The target is a glyoxalase from the Terrabacteria group, possibly a single domain of the protein.

Target sequence: MRDAHDAFHLAIPARDLDEAERFYVRGLGAKLARRYDDRITLDFFGDQVVCHLSDRIDPDPRLYPRHFGVSFRERADFDRLLRLVRLRELAVFSPVSTRFEGTAEEHLTVVLRDPSNNLLEFKHYLDPRMMY

Starting nanobody (VHH), numbered sequentially along the chain: QVQLVESGGGLVQAGGSLRLSCAASGFSIRRASAYWYRQAPGKEREWVAAIWGSKGTTEYADSVKGRFTISRDNAKNTVYLQMNSLKPEDTAVYYCYVVWGDSYWGQGTQVTVSA

The predicted pose of the binder on its target:
Amino acid sequence: MRDAHDAFHLAIPARDLDEAERFYVRGLGAKLARRYDDRITLDFFGDQVVCHLSDRIDPDPRLYPRHFGVSFRERADFDRLLRLVRLRELAVFSPVSTRFEGTAEEHLTVVLRDPSNNLLEFKHYLDPRMMY
Amino acid sequence: QVQLVESGGGLVQAGGSLRLSCAASGFSIRRASAYWYRQAPGKEREWVAAIWGSKGTTEYADSVKGRFTISRDNAKNTVYLQMNSLKPEDTAVYYCYVVWGDSYWGQGTQVTVSA
Repeated sequence: MRDAHDAFHLAIPARDLDEAERFYVRGLGAKLARRYDDRITLDFFGDQVVCHLSDRIDPDPRLYPRHFGVSFRERADFDRLLRLVRLRELAVFSPVSTRFEGTAEEHLTVVLRDPSNNLLEFKHYLDPRMMY
Repeated sequence: QVQLVESGGGLVQAGGSLRLSCAASGFSIRRASAYWYRQAPGKEREWVAAIWGSKGTTEYADSVKGRFTISRDNAKNTVYLQMNSLKPEDTAVYYCYVVWGDSYWGQGTQVTVSA
């Protein structure tokens, strides 16, 4: 049972915390909340993402089954993300595309790759009710 | 007790320069990530420069790149923002934000750039 004040929590590996800070804070606009020698905590679009320093980095990431990201309710927020990706030269794993065109589930998607090969999928459903 | 004290703000003509200082006490900034944020009247607070971790990697917002330089002096436990070629749109309260363990905000220092 989640309250509106509760946040989703995700922990991910990072090979270098400065690289992670550059990608998430400078690149995506997350806010650095805490930093230690072995981890950073981010306010990631209102949810908690923790990057743990690790040398166990997947050298050949695949989108399925594991990735994370944000489904934007507003198209303008998705478009703003695309502009940031271009302006800040963020690594793109899969370029922007439309999925399920012409159906109720139609959505825009882009997949980014962080410096530690974590994959991030950002979406915008044309009908936001289809987020659930 | 952790404290961040900003100084160096003031009134300057367009094209001029200022250097902001953020003196930290109660912890070492050597491994910290430090940011300068600014907030103009009626706008949300935005970061403008960062210096990350022990390597001291720097990054800048697009609006200030090439004009502003963030640096730190570990011996003085102080973070700096050198602001050159100032424009009226740089007018804002500038805040130091430093993260080691918890995060800390300074009280802010006003920068006003006249035309």

Nothing here has been measured: all structures and effects on binding are a model's predictions.

## Variant 1: position 100

With phenylalanine in place of Trp100 in CDR3, the nanobody is predicted to bind far more weakly than the starting design, which serves as the template. The tryptophan lies against the target's Arg35, Tyr36 and Asp37, whereas the variant has no reliable pose. A single ring may be too small to cover that stretch.

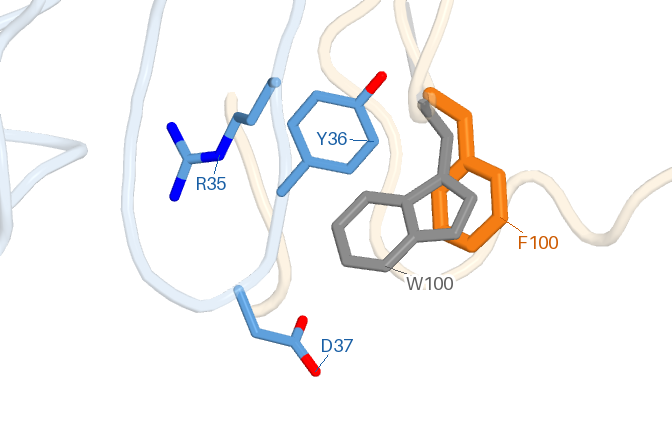
Phenylalanine in place of Trp100 near the target's Arg35, Tyr36 and Asp37, with the old side chain gray, the new one orange and target residues blue. These views use one predicted model apiece and draw its polar contacts as dashes; the text goes by what most predictions agree on, which may be fewer bonds.

## Variant 2: position 35

Aspartate in place of Tyr35 in CDR1 is expected to hurt badly. The tyrosine hydrogen-bonds to the target's Glu21 and touches Val25 and Leu32; with aspartate, the model cannot place the binder with confidence. A short acid probably gives up the hydrophobic contact while bringing negative charge toward Glu21.

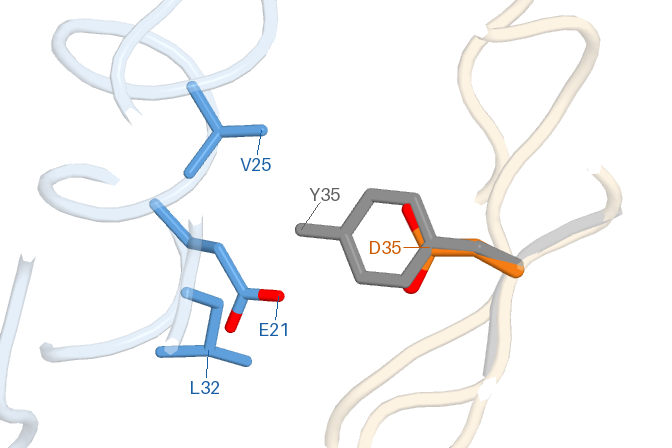
Aspartate in place of Tyr35, overlaid on the template's pose, with the target's Glu21, Val25 and Leu32.

## Variant 3: positions 52 and 97

Histidine in place of Trp52 in CDR2, together with phenylalanine in place of Tyr97 in CDR3, scores far below the template. Trp52 hydrogen-bonds to the target's Glu21 and rests on Glu21, Arg22 and Arg26. Tyr97 touches the target's Lys31 and bonds to the Leu32 backbone. No dependable pose remains, and this pair alone cannot show whether the smaller ring or the missing hydroxyl matters more.

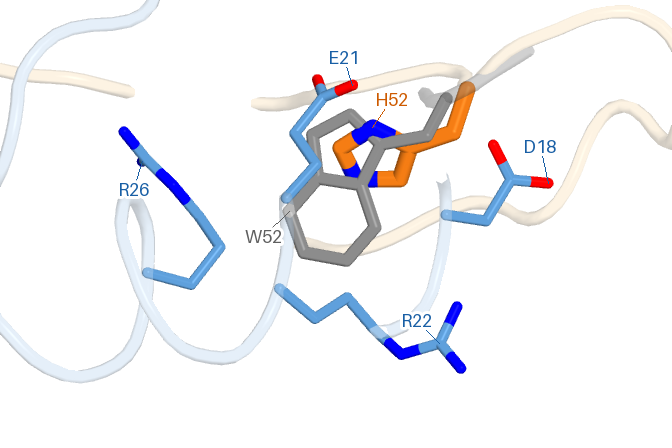
Histidine in place of Trp52, with the target's Asp18, Glu21, Arg22 and Arg26.

## Variant 4: position 52

The modelled interaction gets much weaker with lysine in place of Trp52. Lysine could in principle pair with the target's Glu21, but no convincing complex forms. A flexible chain probably cannot replace a broad ring against this helix, and its charge would sit near the target's Arg22 and Arg26.

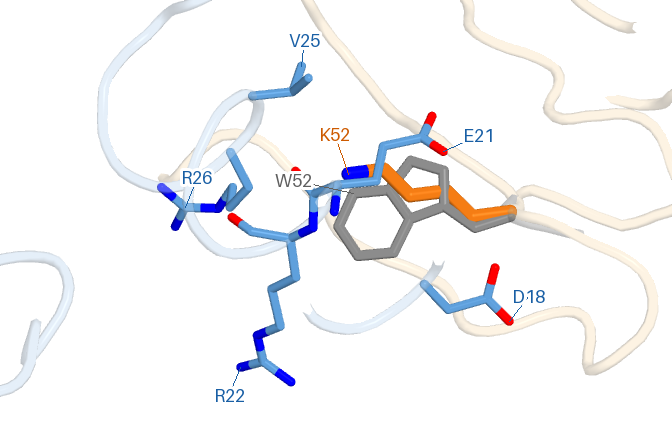
Lysine in place of Trp52, overlaid on the template's pose, with the target's Asp18, Glu21, Arg22, Val25 and Arg26.

## Variant 5: positions 31 and 52

Tryptophan in place of Arg31 in CDR1 and alanine in place of Trp52 are together expected to hurt greatly. The first removes a salt bridge to the target's Asp37, and the second strips the ring from Glu21, Arg22 and Arg26. Either loss could explain why the binder's position becomes uncertain.

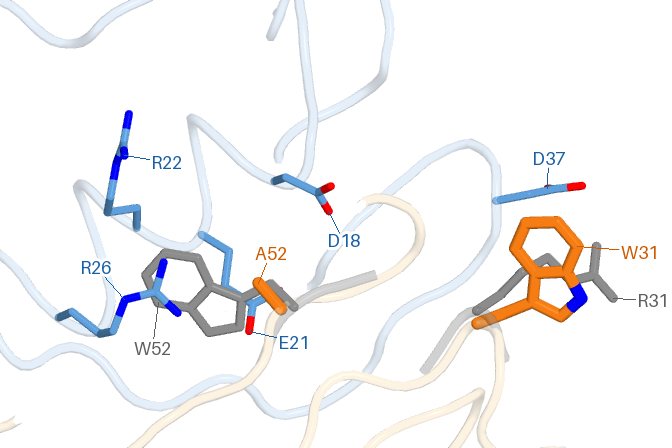
Tryptophan in place of Arg31 and alanine in place of Trp52, with the target's Asp18, Glu21, Arg22, Arg26 and Asp37.

## Variant 6: positions 52 and 101

With tyrosine in place of Trp52 and glutamate in place of Gly101 in CDR3, the nanobody is predicted to bind more tightly. Tyr52 gives up the hydrogen bond to the target's Glu21 and the contact with Arg26, settling against Asp18, Glu21 and Arg22. Glu101 keeps glycine's backbone hydrogen bond to the target's Arg35 and adds contact with Tyr36.

Elsewhere, the binder's Glu59 now rests on Arg22 but loses its salt bridge to Arg26, its Lys65 no longer sits near that like-charged Arg26, and its Val99 leaves Arg35. The gain cannot be assigned to either change alone, and both enter the template.

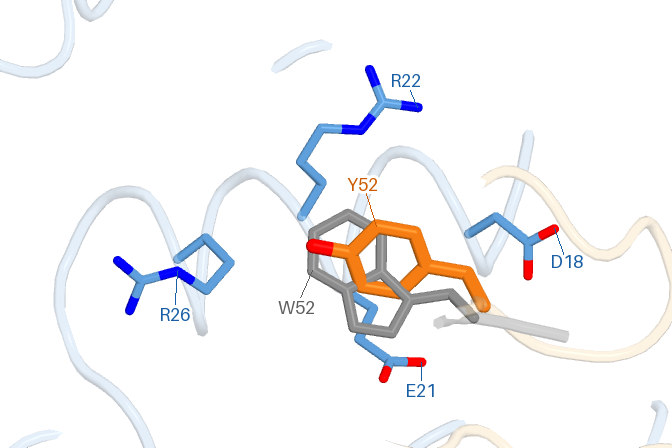
Tyrosine in place of Trp52, with the target's Asp18, Glu21, Arg22 and Arg26.

## Variant 7: position 55

Histidine in place of Lys55 in CDR2 is expected to help. Lysine's salt bridge to the target's Asp16 becomes a hydrogen bond, and His55 stays against Asp18 while adding a backbone hydrogen bond to it. The binder's Gly53 and Ser54 also gain backbone bonds to Asp18, as does the Ser54 side chain. The loop appears to close around this aspartate, which may outweigh the lost charge pair. His55 joins the template.

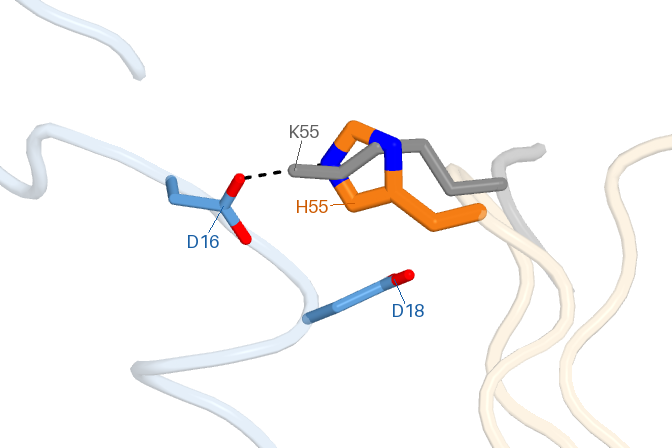
Histidine in place of Lys55, with the target's Asp16 and Asp18.

## Variant 8: positions 53 and 56

A variant with valine in place of Gly53 and asparagine in place of Gly56, both in CDR2, scores far below the template. Val53 keeps the backbone bond to the target's Asp18 and now presses on Arg35, while position 56 only grazes Asp18, as before. The binder's Ser33 loses its hydrogen bond to Arg35, and Trp100 loses its packing on Arg35 and Tyr36 despite gaining a backbone bond to Arg35. Valine may be crowding that arginine, though Asn56 could also contribute.

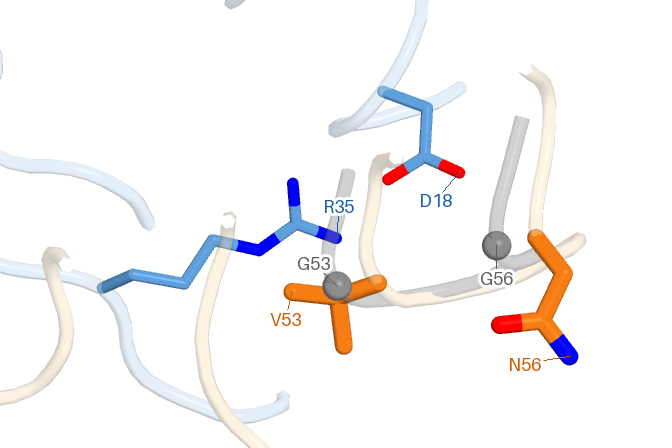
Valine in place of Gly53 and asparagine in place of Gly56, with the target's Asp18 and Arg35.

## Variant 9: position 53

Tyrosine in place of Gly53 makes the modelled interaction far weaker. Glycine bonds to the target's Asp18 through its backbone, and with tyrosine there is no trustworthy pose. The loop probably lacks room for a side chain here, or needs glycine's flexibility.

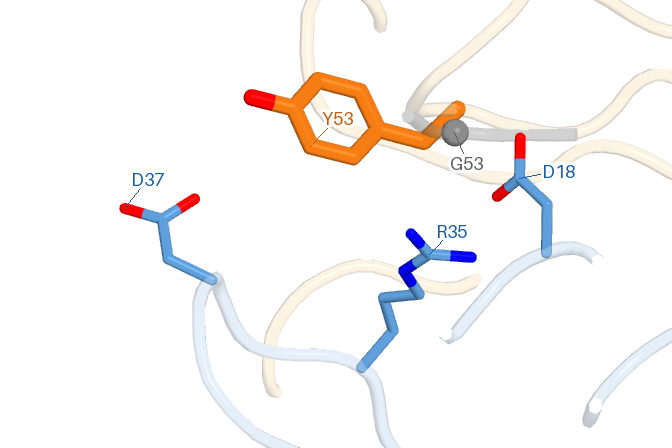
Tyrosine in place of Gly53, with the target's Asp18, Arg35 and Asp37.

## Variant 10: position 97

With histidine in place of Tyr97, predicted binding is about the same. The hydrogen bond to the target's Leu32 backbone disappears, and histidine makes no lasting contact, suggesting that this bond contributes little. The template keeps tyrosine.

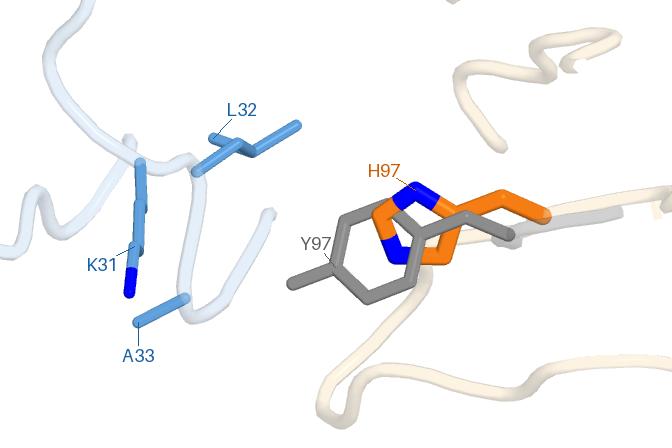
Histidine in place of Tyr97, with the target's Lys31, Leu32 and Ala33.

## Variant 11: positions 52 and 99

Tryptophan in place of Tyr52, combined with lysine in place of Val99 in CDR3, is predicted to bind much more weakly. The template has Tyr52 on the target's Asp18, Glu21 and Arg22, and Val99 on Leu32 and Arg34; the variant finds no settled pose. Since tryptophan fits in the starting design, a lysine facing leucine and arginine is a plausible cause, but it is not tested alone.

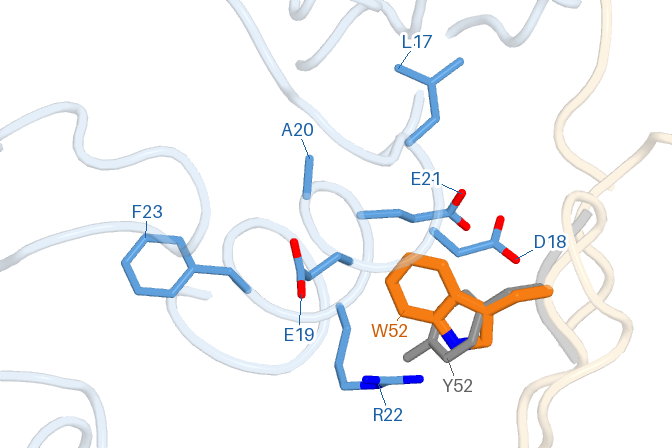
Tryptophan in place of Tyr52, overlaid on the template's pose, with the target's Leu17 through Phe23.

## Variant 12: positions 52 and 54

Pairing tryptophan in place of Tyr52 with asparagine in place of Ser54 is expected to hurt considerably. Trp52 retains tyrosine's contacts and reaches the target's Arg26, and the binder's Glu59 regains its salt bridge there. Asn54 keeps the backbone bond to the target's Asp18 and the bond to Arg35, but loses serine's side-chain bond to Asp18; Gly53 lets go of Asp18 too. The hold on Asp18 seems to matter more than contact with Arg26, whichever change loosens it.

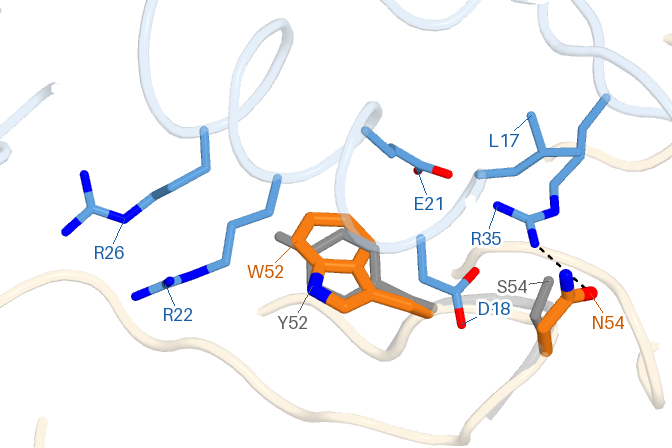
Tryptophan in place of Tyr52 and asparagine in place of Ser54, with the target's Leu17, Asp18, Glu21, Arg22, Arg26 and Arg35.

## Variant 13: position 101

The modelled interaction becomes much weaker with aspartate in place of Glu101. Glutamate bonds backbone to backbone with the target's Arg35 and lies on Tyr36, whereas aspartate only brushes Arg34, Arg35 and Tyr36. The binder's Trp100 picks up a backbone bond to Arg35 but loses touch with Asp37. The charge is unchanged, so the shorter side chain probably seats poorly and shifts the loop.

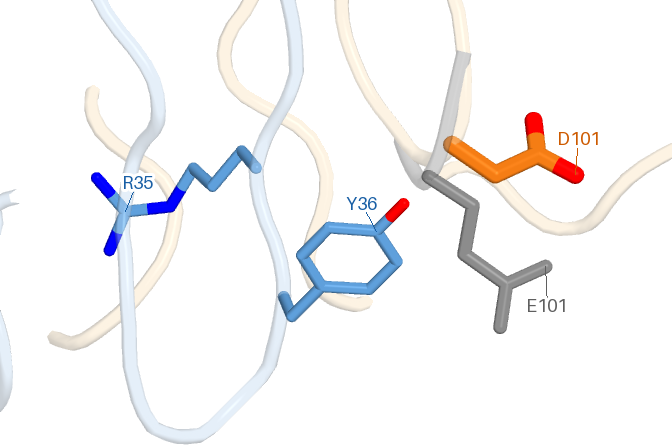
Aspartate in place of Glu101, with the target's Arg35 and Tyr36.

## Variant 14: position 97

Phenylalanine in place of Tyr97 scores about level with the template, which stays as it is. Without the hydroxyl, the ring cannot bond to the target's Leu32 backbone and makes only glancing contact. This suggests that His52 drives the loss in variant 3, although that variant comes from an earlier template.

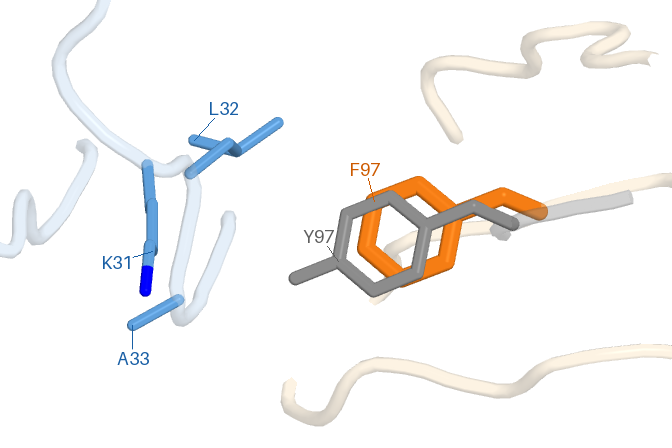
Phenylalanine in place of Tyr97, with the target's Lys31, Leu32 and Ala33.

## Variant 15: positions 52 and 97

Phenylalanine in place of Tyr52 and histidine in place of Tyr97 leave predicted binding essentially unchanged. Phe52 covers the same target residues as tyrosine, Asp18, Glu21 and Arg22, while His97 again has no stable contact. Because His97 alone is neutral, position 52 appears to need its ring more than its hydroxyl. Neither change is carried forward.

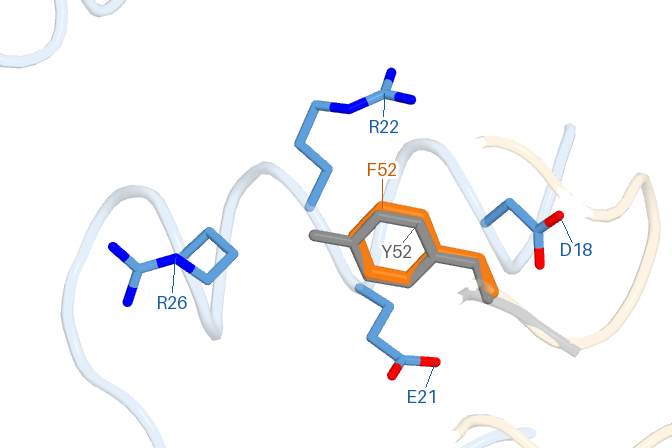
Phenylalanine in place of Tyr52, with the target's Asp18, Glu21, Arg22 and Arg26.

## Variant 16: positions 31 and 101

With tyrosine in place of Arg31 and leucine in place of Glu101, the variant scores below the template. Tyr31 loses the salt bridge and packing with the target's Asp37 and merely skims Arg35. Leu101 preserves both the backbone bond to Arg35 and the contact with Tyr36. The contacts point to the lost salt bridge, though neither change is isolated.

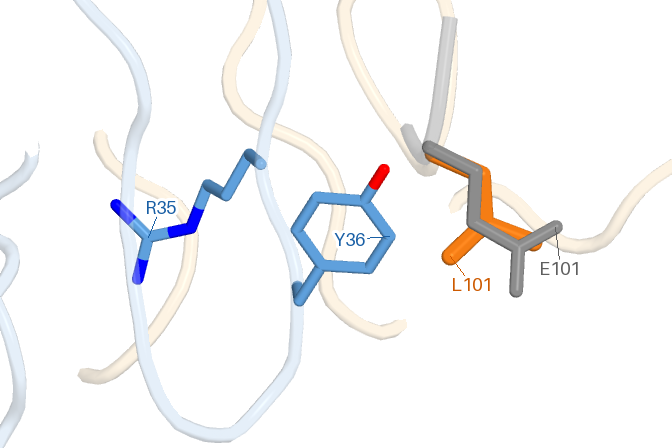
Leucine in place of Glu101, with the target's Arg35 and Tyr36.

## Variant 17: position 53

Glutamate in place of Gly53 is predicted to bind far more weakly. The model no longer gives a clear pose for the loop's backbone bond to the target's Asp18, or for the complex. Repulsion from Asp18 may contribute, but uncharged tyrosine also does badly, so limited room or lost flexibility is the likelier common cause.

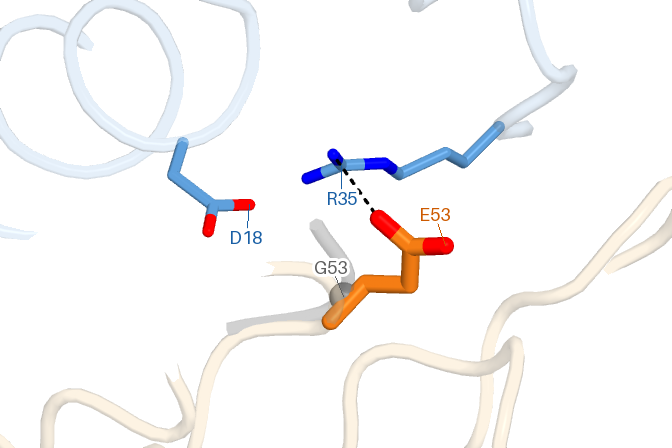
Glutamate in place of Gly53, with the target's Asp18 and Arg35.

## The resulting design

The best design is variant 7, carrying Tyr52, His55 and Glu101. It scores far above the starting nanobody, and its predicted interface is moderately confident.

Final sequence: QVQLVESGGGLVQAGGSLRLSCAASGFSIRRASAYWYRQAPGKEREWVAAIYGSHGTTEYADSVKGRFTISRDNAKNTVYLQMNSLKPEDTAVYYCYVVWEDSYWGQGTQVTVSA

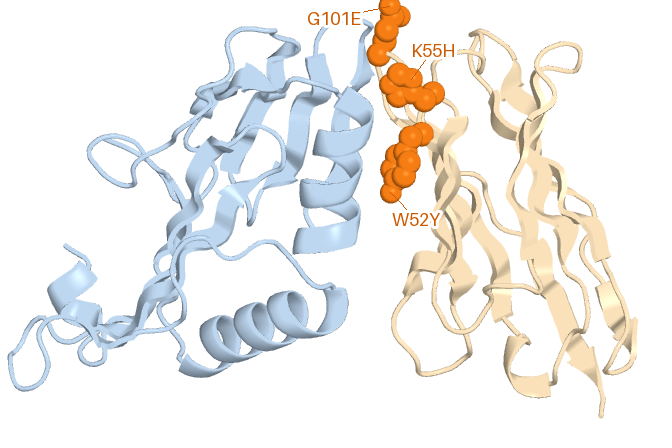
The whole final complex, with the target pale blue, the binder pale orange and side chains that differ from the start as orange spheres.

## What the target wants from a binder

Around the target's Asp16 and Asp18, the predictions favor a close-fitting CDR2 rich in hydrogen bonds: Gly53, Ser54 and histidine rather than lysine at 55. Along the helix bearing Glu21, Arg22 and Val25, they favor tyrosine or phenylalanine at binder position 52 and tyrosine at 35. The binder's Ser33 and Glu59 add polar contacts there but are not varied.

Against the target's Leu32 to Asp37, the predictions favor Trp100 and a residue at 101 that keeps the backbone bond to Arg35 while reaching Tyr36, as glutamate does. Val99 and the salt-bridging Arg31 also look worth keeping, though both are changed only in pairs. Binder position 97 is permissive, accepting histidine or phenylalanine.

The changes to avoid, on these predictions, are added bulk at 53, lysine at 52, aspartate at 35 or 101, and a smaller ring at 100.